# Nanobody substitutions against a putative addiction module antidote protein

The target is a putative bacterial addiction module antidote protein.

Target sequence: MIEEFLNNALEEGNTEDLIGVIGHIAKAKGMSKIANETGMSRPSLYKALSKGSKPQFETIRKVIKALGGNLTVNMRQ

Starting nanobody, numbered sequentially along the chain: QVQLQESGGGLVQAGGSLTLSCAVSGLTSGDYSVGWFRQAPGKEREFVAAIFVILGVTYYTDSVKGRFTISRDNAKNTVFLQMNSLKPEDTAVYYCAAVPLADYGLSSSEDNYDYWGQGTQVTVSS

Here is the predicted structure of the unmutated complex.
């Protein structure tokens, strides 16, 4: 479920949807927990995942990993 | 108390269209997903499509991409499945299901959905 929504946003090239999905899931799982696991302050995490933000790729990678995911690249199609 | 109710099923000729509705009540947070599943006679229930309701982000199984569209009516907490170019193979009981965001699993398995509707029959004749 989380994987499918994230992968669809990535496939369609819709970065705003990607940030939105990550942000809503992080809030529901607990922003304090995600902040601790990523090494970010809660204010920085909220700002990075807010509507219209353009977070660093490292931030996205860390949050996805904290949610139990891992980013991979497929070089086909 | 969370309740889901499907409507809009029926009999349609191949190539035709139907719109299914799933009315969701009792989920007041706004942060939930709705999925559509279907079960043909003698087969296991299978995933069709899902929507992240508050964002409108969607996902489809490959066999329905380009033919089915899942959407929402934010004003009434209703999720729709527009089914176009229907085939006899689409004949099934269609179920809607919901999961609050806090309960999201990593996969799209039906086991990840907390609440289920009663089902609505869709029959596509040749």
């Amino acid at each position: 479920m989380i994987e499918e929504f994230l992968n669809n946003a990535l496939e369609e090239g819709n970065t705003e949807d990607l940030i939105g999905v990550i942000g809503h899931i992080a809030k529901a799982k607990g922003m304090s927990k995600i902040a601790n696991e990523t090494g970010m302050s809660r204010p920085s995490l909220y700002k990075a995942l807010s509507k219209g933000s353009k977070p660093q790729f490292e931030t996205i990678r860390k949050v996805i990993k904290a949610l139990g995911g891992n980013l991979t690249v497929n070089m086909r199609q | 108390q969370v309740q889901l109710q499907e409507s809009g099923g029926g009999l349609v000729q191949a190539g035709g269209s139907l719109t299914l509705s799933c009315a969701v009540s009792g989920l007041t947070s706004g942060d939930y997903s709705v999925g559509w599943f279907r079960q043909a006679p003698g087969k296991e229930r299978e995933f069709v499509a899902a929507i992240f309701v508050i964002l409108g982000v969607t996902y489809y199984t490959d066999s329905v991409k380009g033919r089915f569209t899942i959407s929402r009516d934010n004003a009434k907490n209703t999720v729709f499945l527009q089914m176009n170019s229907l085939k006899p193979e689409d004949t099934a009981v269609y179920y809607c299901a919901a999961v609050p965001l806090a309960d999201y699993g990593l996969s799209s398995s039906e086991d990840n959905y907390d609440y289920w509707g009663q089902g609505t029959q869709v029959t596509v004749s040749s």

Nothing here is tested in the laboratory: all structures and binding effects are model predictions.

## I51M and L106E

In the starting nanobody, the first baseline, I51 in CDR2 grazes target F5, and L106 in CDR3 forms backbone hydrogen bonds with target M1 and E3. The predicted effect of I51M and L106E on binding is unfavorable, and the baseline stands. No reliable pose emerges. A glutamate near target E3 and E4 may be repelled, although I51M could also contribute.

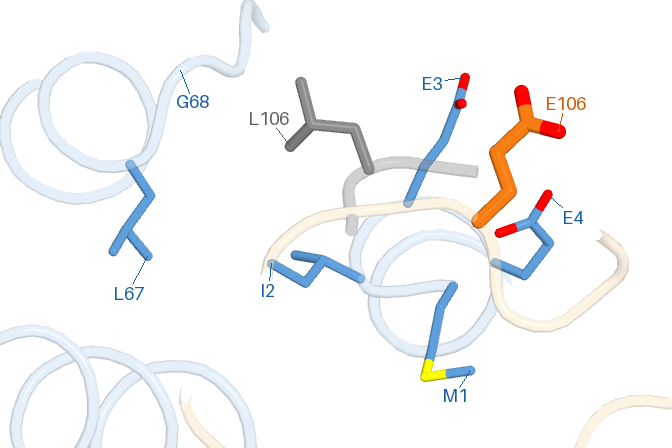
L106E overlaid on the earlier pose near target M1, E3 and E4, with the old side chain gray, the new one orange and target residues blue. Each close-up shows one of several predicted models, with close polar atoms joined by dashes; the discussion ignores those that don't recur across predictions.

## F52W and Y59N

In CDR2, F52 lies against target F5, V21, H24 and I25, and Y59 against target E4 and F5. Under F52W and Y59N, the interface is predicted to become much weaker, so both are dropped. The binder cannot be placed with confidence. Tryptophan may crowd a snug hydrophobic site, while asparagine removes an aromatic surface.

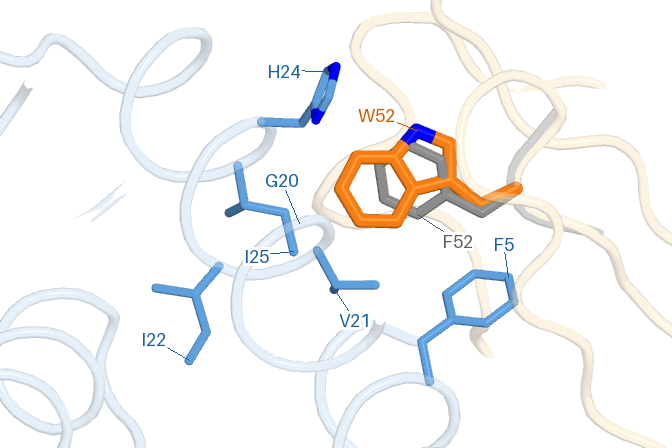
F52W overlaid on the earlier pose among target F5, V21, H24 and I25.

## S33L, I54P and Y104V

S33 in CDR1 contacts target F5, and I54 in CDR2 contacts target H24. Y104 in CDR3 covers target M1, I2, F5 and I25, and its backbone bonds to target K29. Together, S33L, I54P and Y104V seem to enhance predicted affinity, and this design becomes the baseline.

L33 reaches target M1 as well as F5, and P54 retains target H24. V104 keeps only target I2 and the K29 bond, while backbone bonds from binder G105 and S108 disappear. Leucine may supply nonpolar surface where the tyrosine withdraws, but no single substitution can be credited.

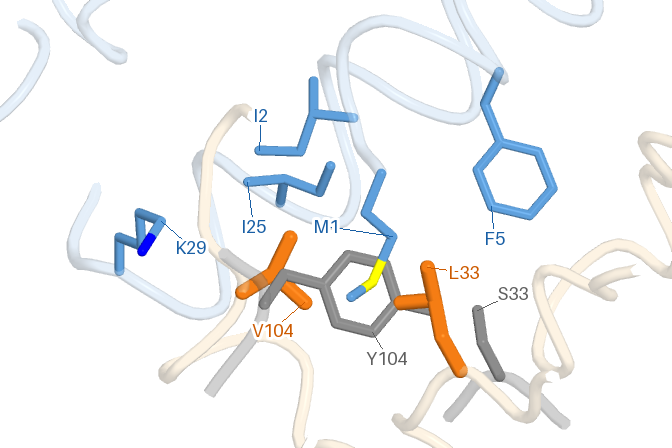
Y104V and S33L beside target M1, I2, F5, I25 and K29.

## Y59D, D103E and V104G

Y59 now hydrogen-bonds to target E4 and rests on E4, F5 and N8. D103 in CDR3 brushes target K29, and V104 contacts target I2 and K29. The modelled effect of Y59D, D103E and V104G is strongly unfavorable, and none is kept. The pose is unresolved. Aspartate would bring like charge toward target E4, and glycine would remove packing and loosen the loop.

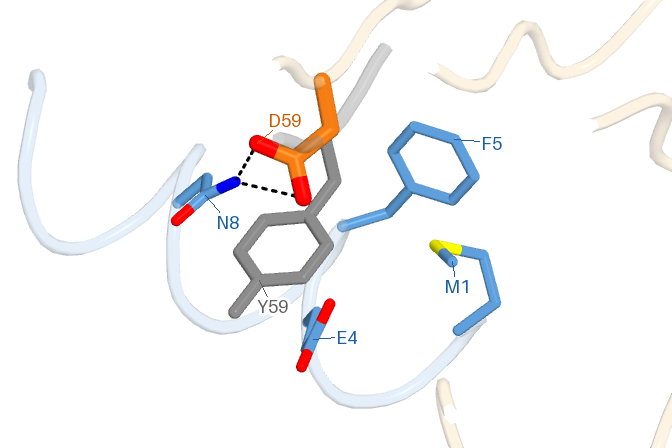
Y59D near target M1, E4, F5 and N8.

## T58L, D103W and S107E

T58 in CDR2 lightly touches target F5 and N8, D103 skims target K29, and S107 in CDR3 pairs its backbone with target M1. Under T58L, D103W and S107E, the computed interface becomes much weaker, leaving the baseline in place. L58 and W103 remain marginal contacts, and E107 loses the backbone bond. Added bulk thus brings no packing, and the lost bond may explain part of the decline.

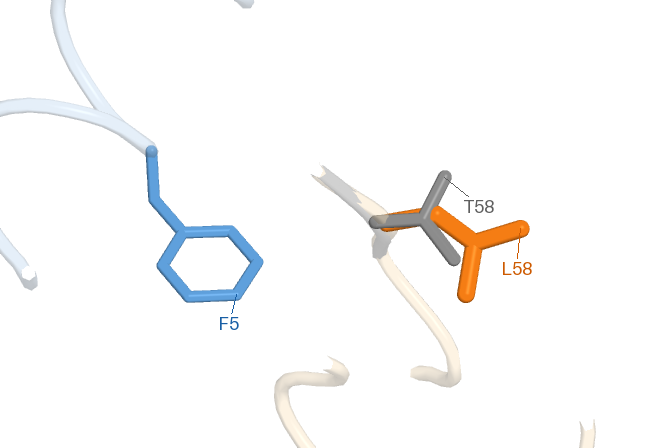
T58L beside target F5.

## S109Y and E110P

Neither S109 nor E110, both in CDR3, has a steady target contact. S109Y and E110P seem to leave predicted affinity intact, and the baseline is retained. Binder V57 gains contact with target F5, but the new residues stay off the target, which probably explains the tolerance.

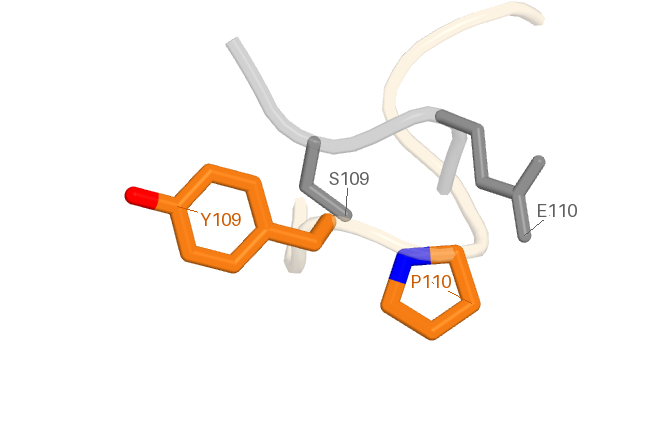
S109Y and E110P, with no target residue close enough to draw.

## L55I and S108L

L55 in CDR2 sits against target G20, V21 and H24, whereas S108 in CDR3 has no lasting contact. The predicted effect of L55I and S108L is essentially null, and neither is adopted. I55 loses target V21, while L108 gains target M1 and binder V57 gains target F5. These changes may offset one another.

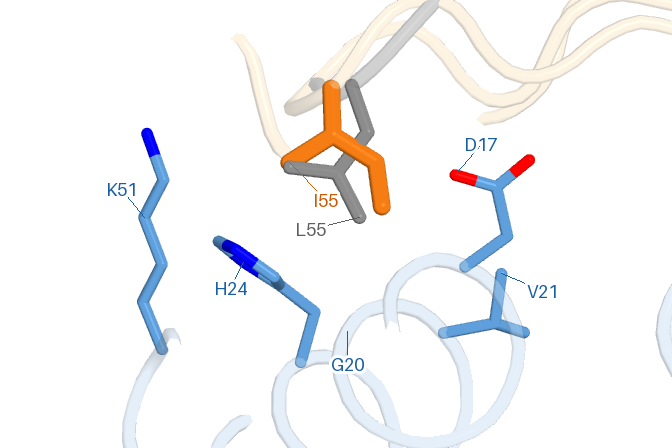
L55I near target D17, G20, V21 and H24.

## L33N, F52V and Y113S

L33 contacts target M1 and F5, F52 spans target F5, V21, H24 and I25, and Y113 in CDR3 meets target M1. Under L33N, F52V and Y113S, the interface is expected to become far weaker, and the baseline stands. No dependable pose is found. All three substitutions remove nonpolar surface, plausibly leaving the target's hydrophobic patch poorly covered.

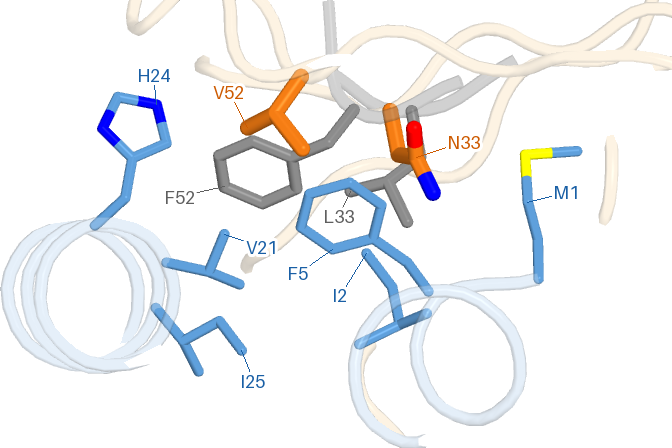
F52V and L33N near target M1, F5, V21, H24 and I25.

## L101Y, A102P and Y113D

In CDR3, L101 contacts target H24, and Y113 contacts target M1. A102 touches target A28 and bonds through its backbone to K29. L101Y, A102P and Y113D seem to diminish predicted affinity sharply and are discarded. The model settles on no clear pose. Proline may distort the backbone that meets target K29, while aspartate is a poor partner for a methionine side chain.

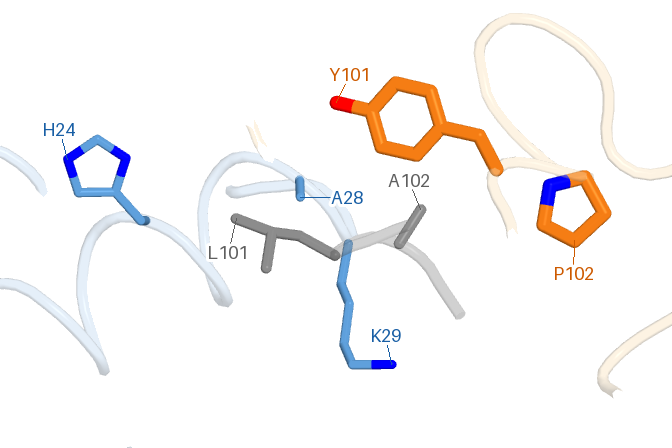
L101Y and A102P overlaid on the earlier pose near target H24, A28 and K29.

## P54Q and L106R

P54 rests on target H24, and L106 on target I2 and G68. The computed effect of P54Q and L106R is unfavorable, so the baseline holds.

R106 hydrogen-bonds to the backbones of target M1, E3 and G68, and binder D31 and G105 also gain bonds. However, R106 no longer packs against target I2, Q54 only grazes target H24, and binder F52 and A102 lose packing against target H24 and A28, respectively. The added polar contacts apparently fail to repay the lost packing.

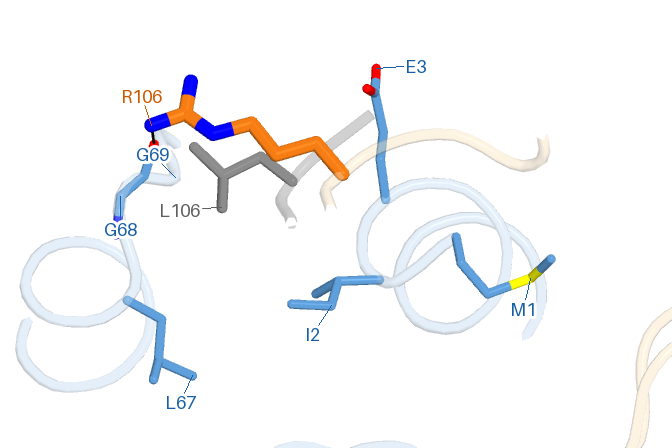
L106R near target M1, I2, E3 and G68.

## V104F and D114N

V104 contacts target I2 and bonds to K29, while D114 in CDR3 makes no consistent contact. Under V104F and D114N, the modelled interface becomes weaker, and both are set aside. F104 adds target I25 and binder L106 gains target L67, but binder A102 loses its bond to target K29. The larger ring may displace the neighboring backbone, though D114N is not excluded as a cause.

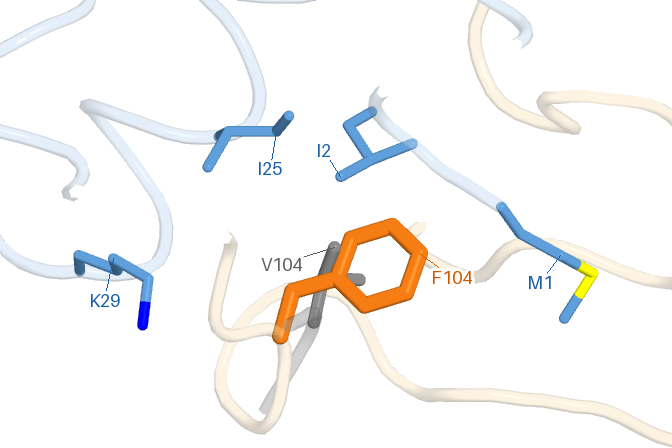
V104F near target I2, I25 and K29.

## P54H, Y59I and L101F

P54 and L101 both touch target H24, and Y59 contacts target E4, F5 and N8, with a hydrogen bond to E4. P54H, Y59I and L101F seem to diminish predicted affinity greatly, and the baseline is unchanged.

H54 leaves the target, and I59 keeps its packing without the hydrogen bond. F101 spreads across target I2, H24, I25 and A28, while binder A102 loses target A28 and K29 and binder F52 loses target I25. The new ring may gain its contacts at its neighbors' expense.

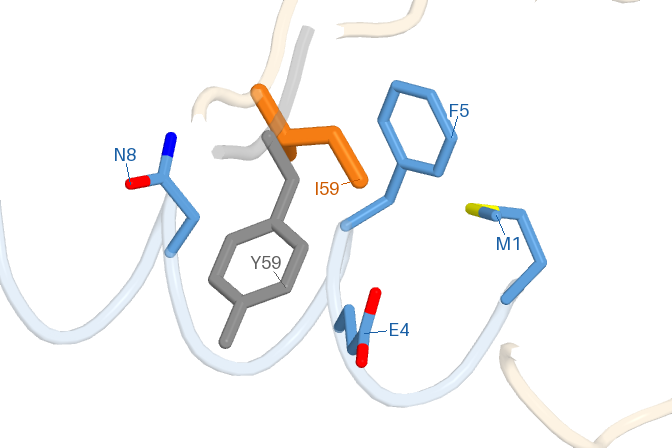
Y59I near target E4, F5 and N8.

## V57L and S108W

V57 in CDR2 touches target D17, and S108 has no stable contact. The predicted effect of V57L and S108W is favorable, making this design the baseline. L57 adds target F5, and W108 lies against target M1 and I2. Binder L33 and F52 also gain target I2, although binder L106 loses target G68. Fuller burial of the target's hydrophobic N-terminal residues is a likely explanation.

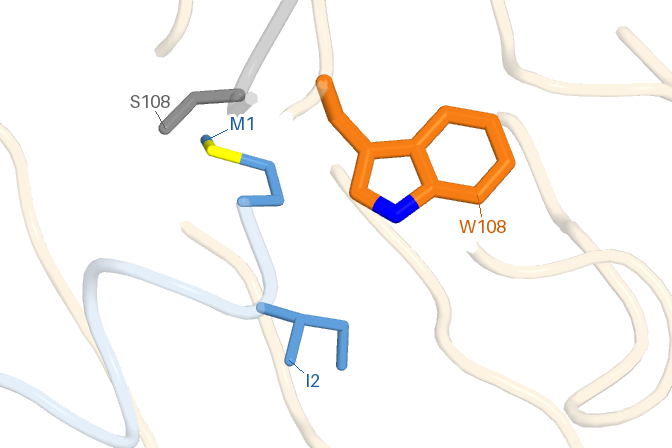
S108W near target M1 and I2, with the old binder overlaid on the new pose.

## G30D, E110P and D111S

G30 in CDR1 and E110 and D111 in CDR3 all lack steady target contacts. Under G30D, E110P and D111S, the interface is predicted to become neither stronger nor weaker, and the baseline stays. The replacements also remain unengaged, suggesting that charge at these positions matters little.

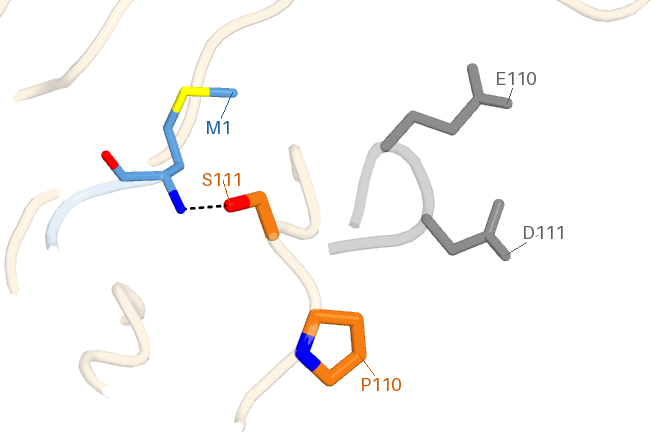
E110P and D111S near target M1, with the old binder overlaid on the new pose.

## L33Y and F52V

L33 and F52 now share target I2 and F5, and F52 also covers target V21, H24 and I25. L33Y and F52V seem to diminish computed affinity severely, and neither is kept. The pose is again uncertain. Valine probably underfills the site at 52, and a tyrosine at 33 evidently does not compensate.

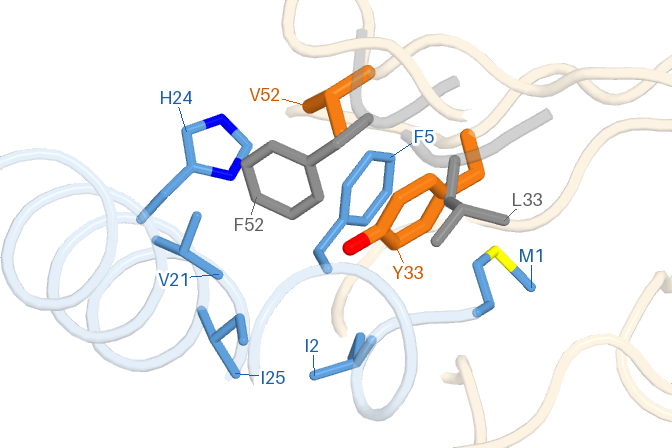
F52V and L33Y among target I2, F5, V21, H24 and I25.

## P100T and G105S

In CDR3, P100 has no steady contact, and G105 only brushes target I2 and L67. The modelled effect of P100T and G105S is favorable, and both enter the baseline. Neither new residue engages the target steadily, but binder L101 gains target I25. The contacts explain little here, and a change in loop shape is one possibility.

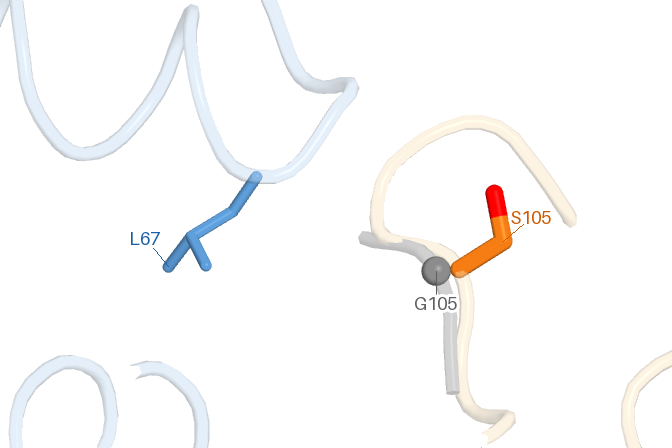
G105S beside target L67.

## G30D and S109Y

G30 and S109 still make no sustained target contact. Under G30D and S109Y, the expected interface strength stays about the same, and the baseline is retained. Both replacements remain off the target, consistent with their earlier tolerance, although binder L106 loses contact with target L6.

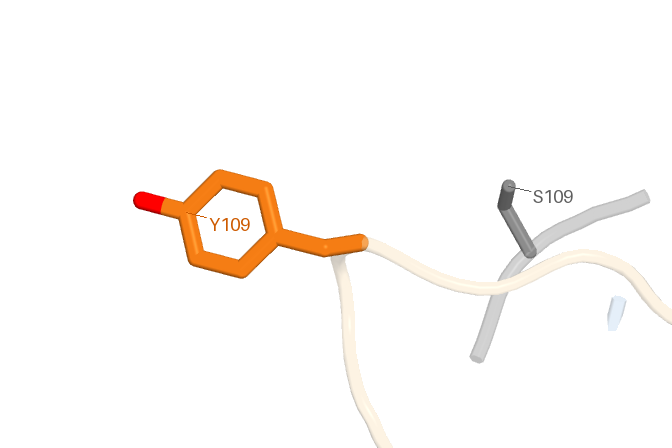
S109Y, with the old binder overlaid on the new pose and no target residue close enough to draw.

## A50G and V104L

A50 in CDR2 contacts target F5, while V104 now lies against target I2 and I25 and bonds to K29. A50G and V104L seem to diminish predicted affinity, so the baseline stands. L104 reproduces the valine's contacts, whereas G50 barely reaches target M1 and F5. Loss of the alanine methyl may be responsible, though a poorer fit of leucine is also possible.

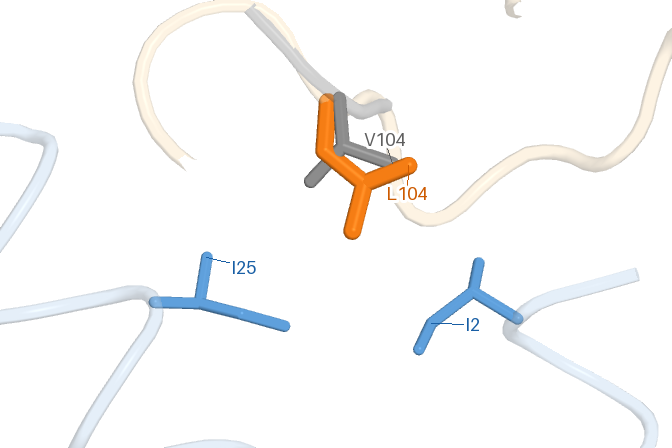
V104L beside target I2 and I25.

## The final design and the target's preferences

The best design carries S33L, I54P, V57L, P100T, Y104V, G105S and S108W. It is predicted to bind far better than the starting nanobody, with a confidently modelled interface.

Final sequence: QVQLQESGGGLVQAGGSLTLSCAVSGLTSGDYLVGWFRQAPGKEREFVAAIFVPLGLTYYTDSVKGRFTISRDNAKNTVFLQMNSLKPEDTAVYYCAAVTLADVSLSWSEDNYDYWGQGTQVTVSS

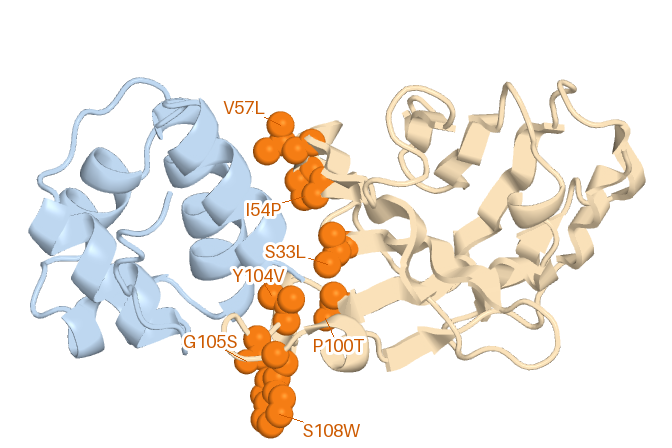
The final complex, with the target pale blue, the binder pale orange and side chains that differ from the start as orange spheres.

The predictions favor close hydrophobic coverage of target I2, F5, V21, H24 and I25. Binder F52 contacts all five, supported by aliphatic L33, A50, L55, L57 and L101, a compact P54, and aromatic Y59 over target E4, F5 and N8. Small A102 and V104 hold backbone bonds to target K29, while L106 meets target I2, L6, I64, L67 and G69. W108 arrives with a predicted gain but is not among the final contacts, so its role is less certain.

Because substitutions come in groups, individual preferences remain inferences. The predictions argue against resizing F52, replacing Y59, placing aromatic rings at 101, putting charge at 106, or moving away from valine at 104. Binder positions 30 and 109 to 111 tolerate the changes tried but offer no predicted gain.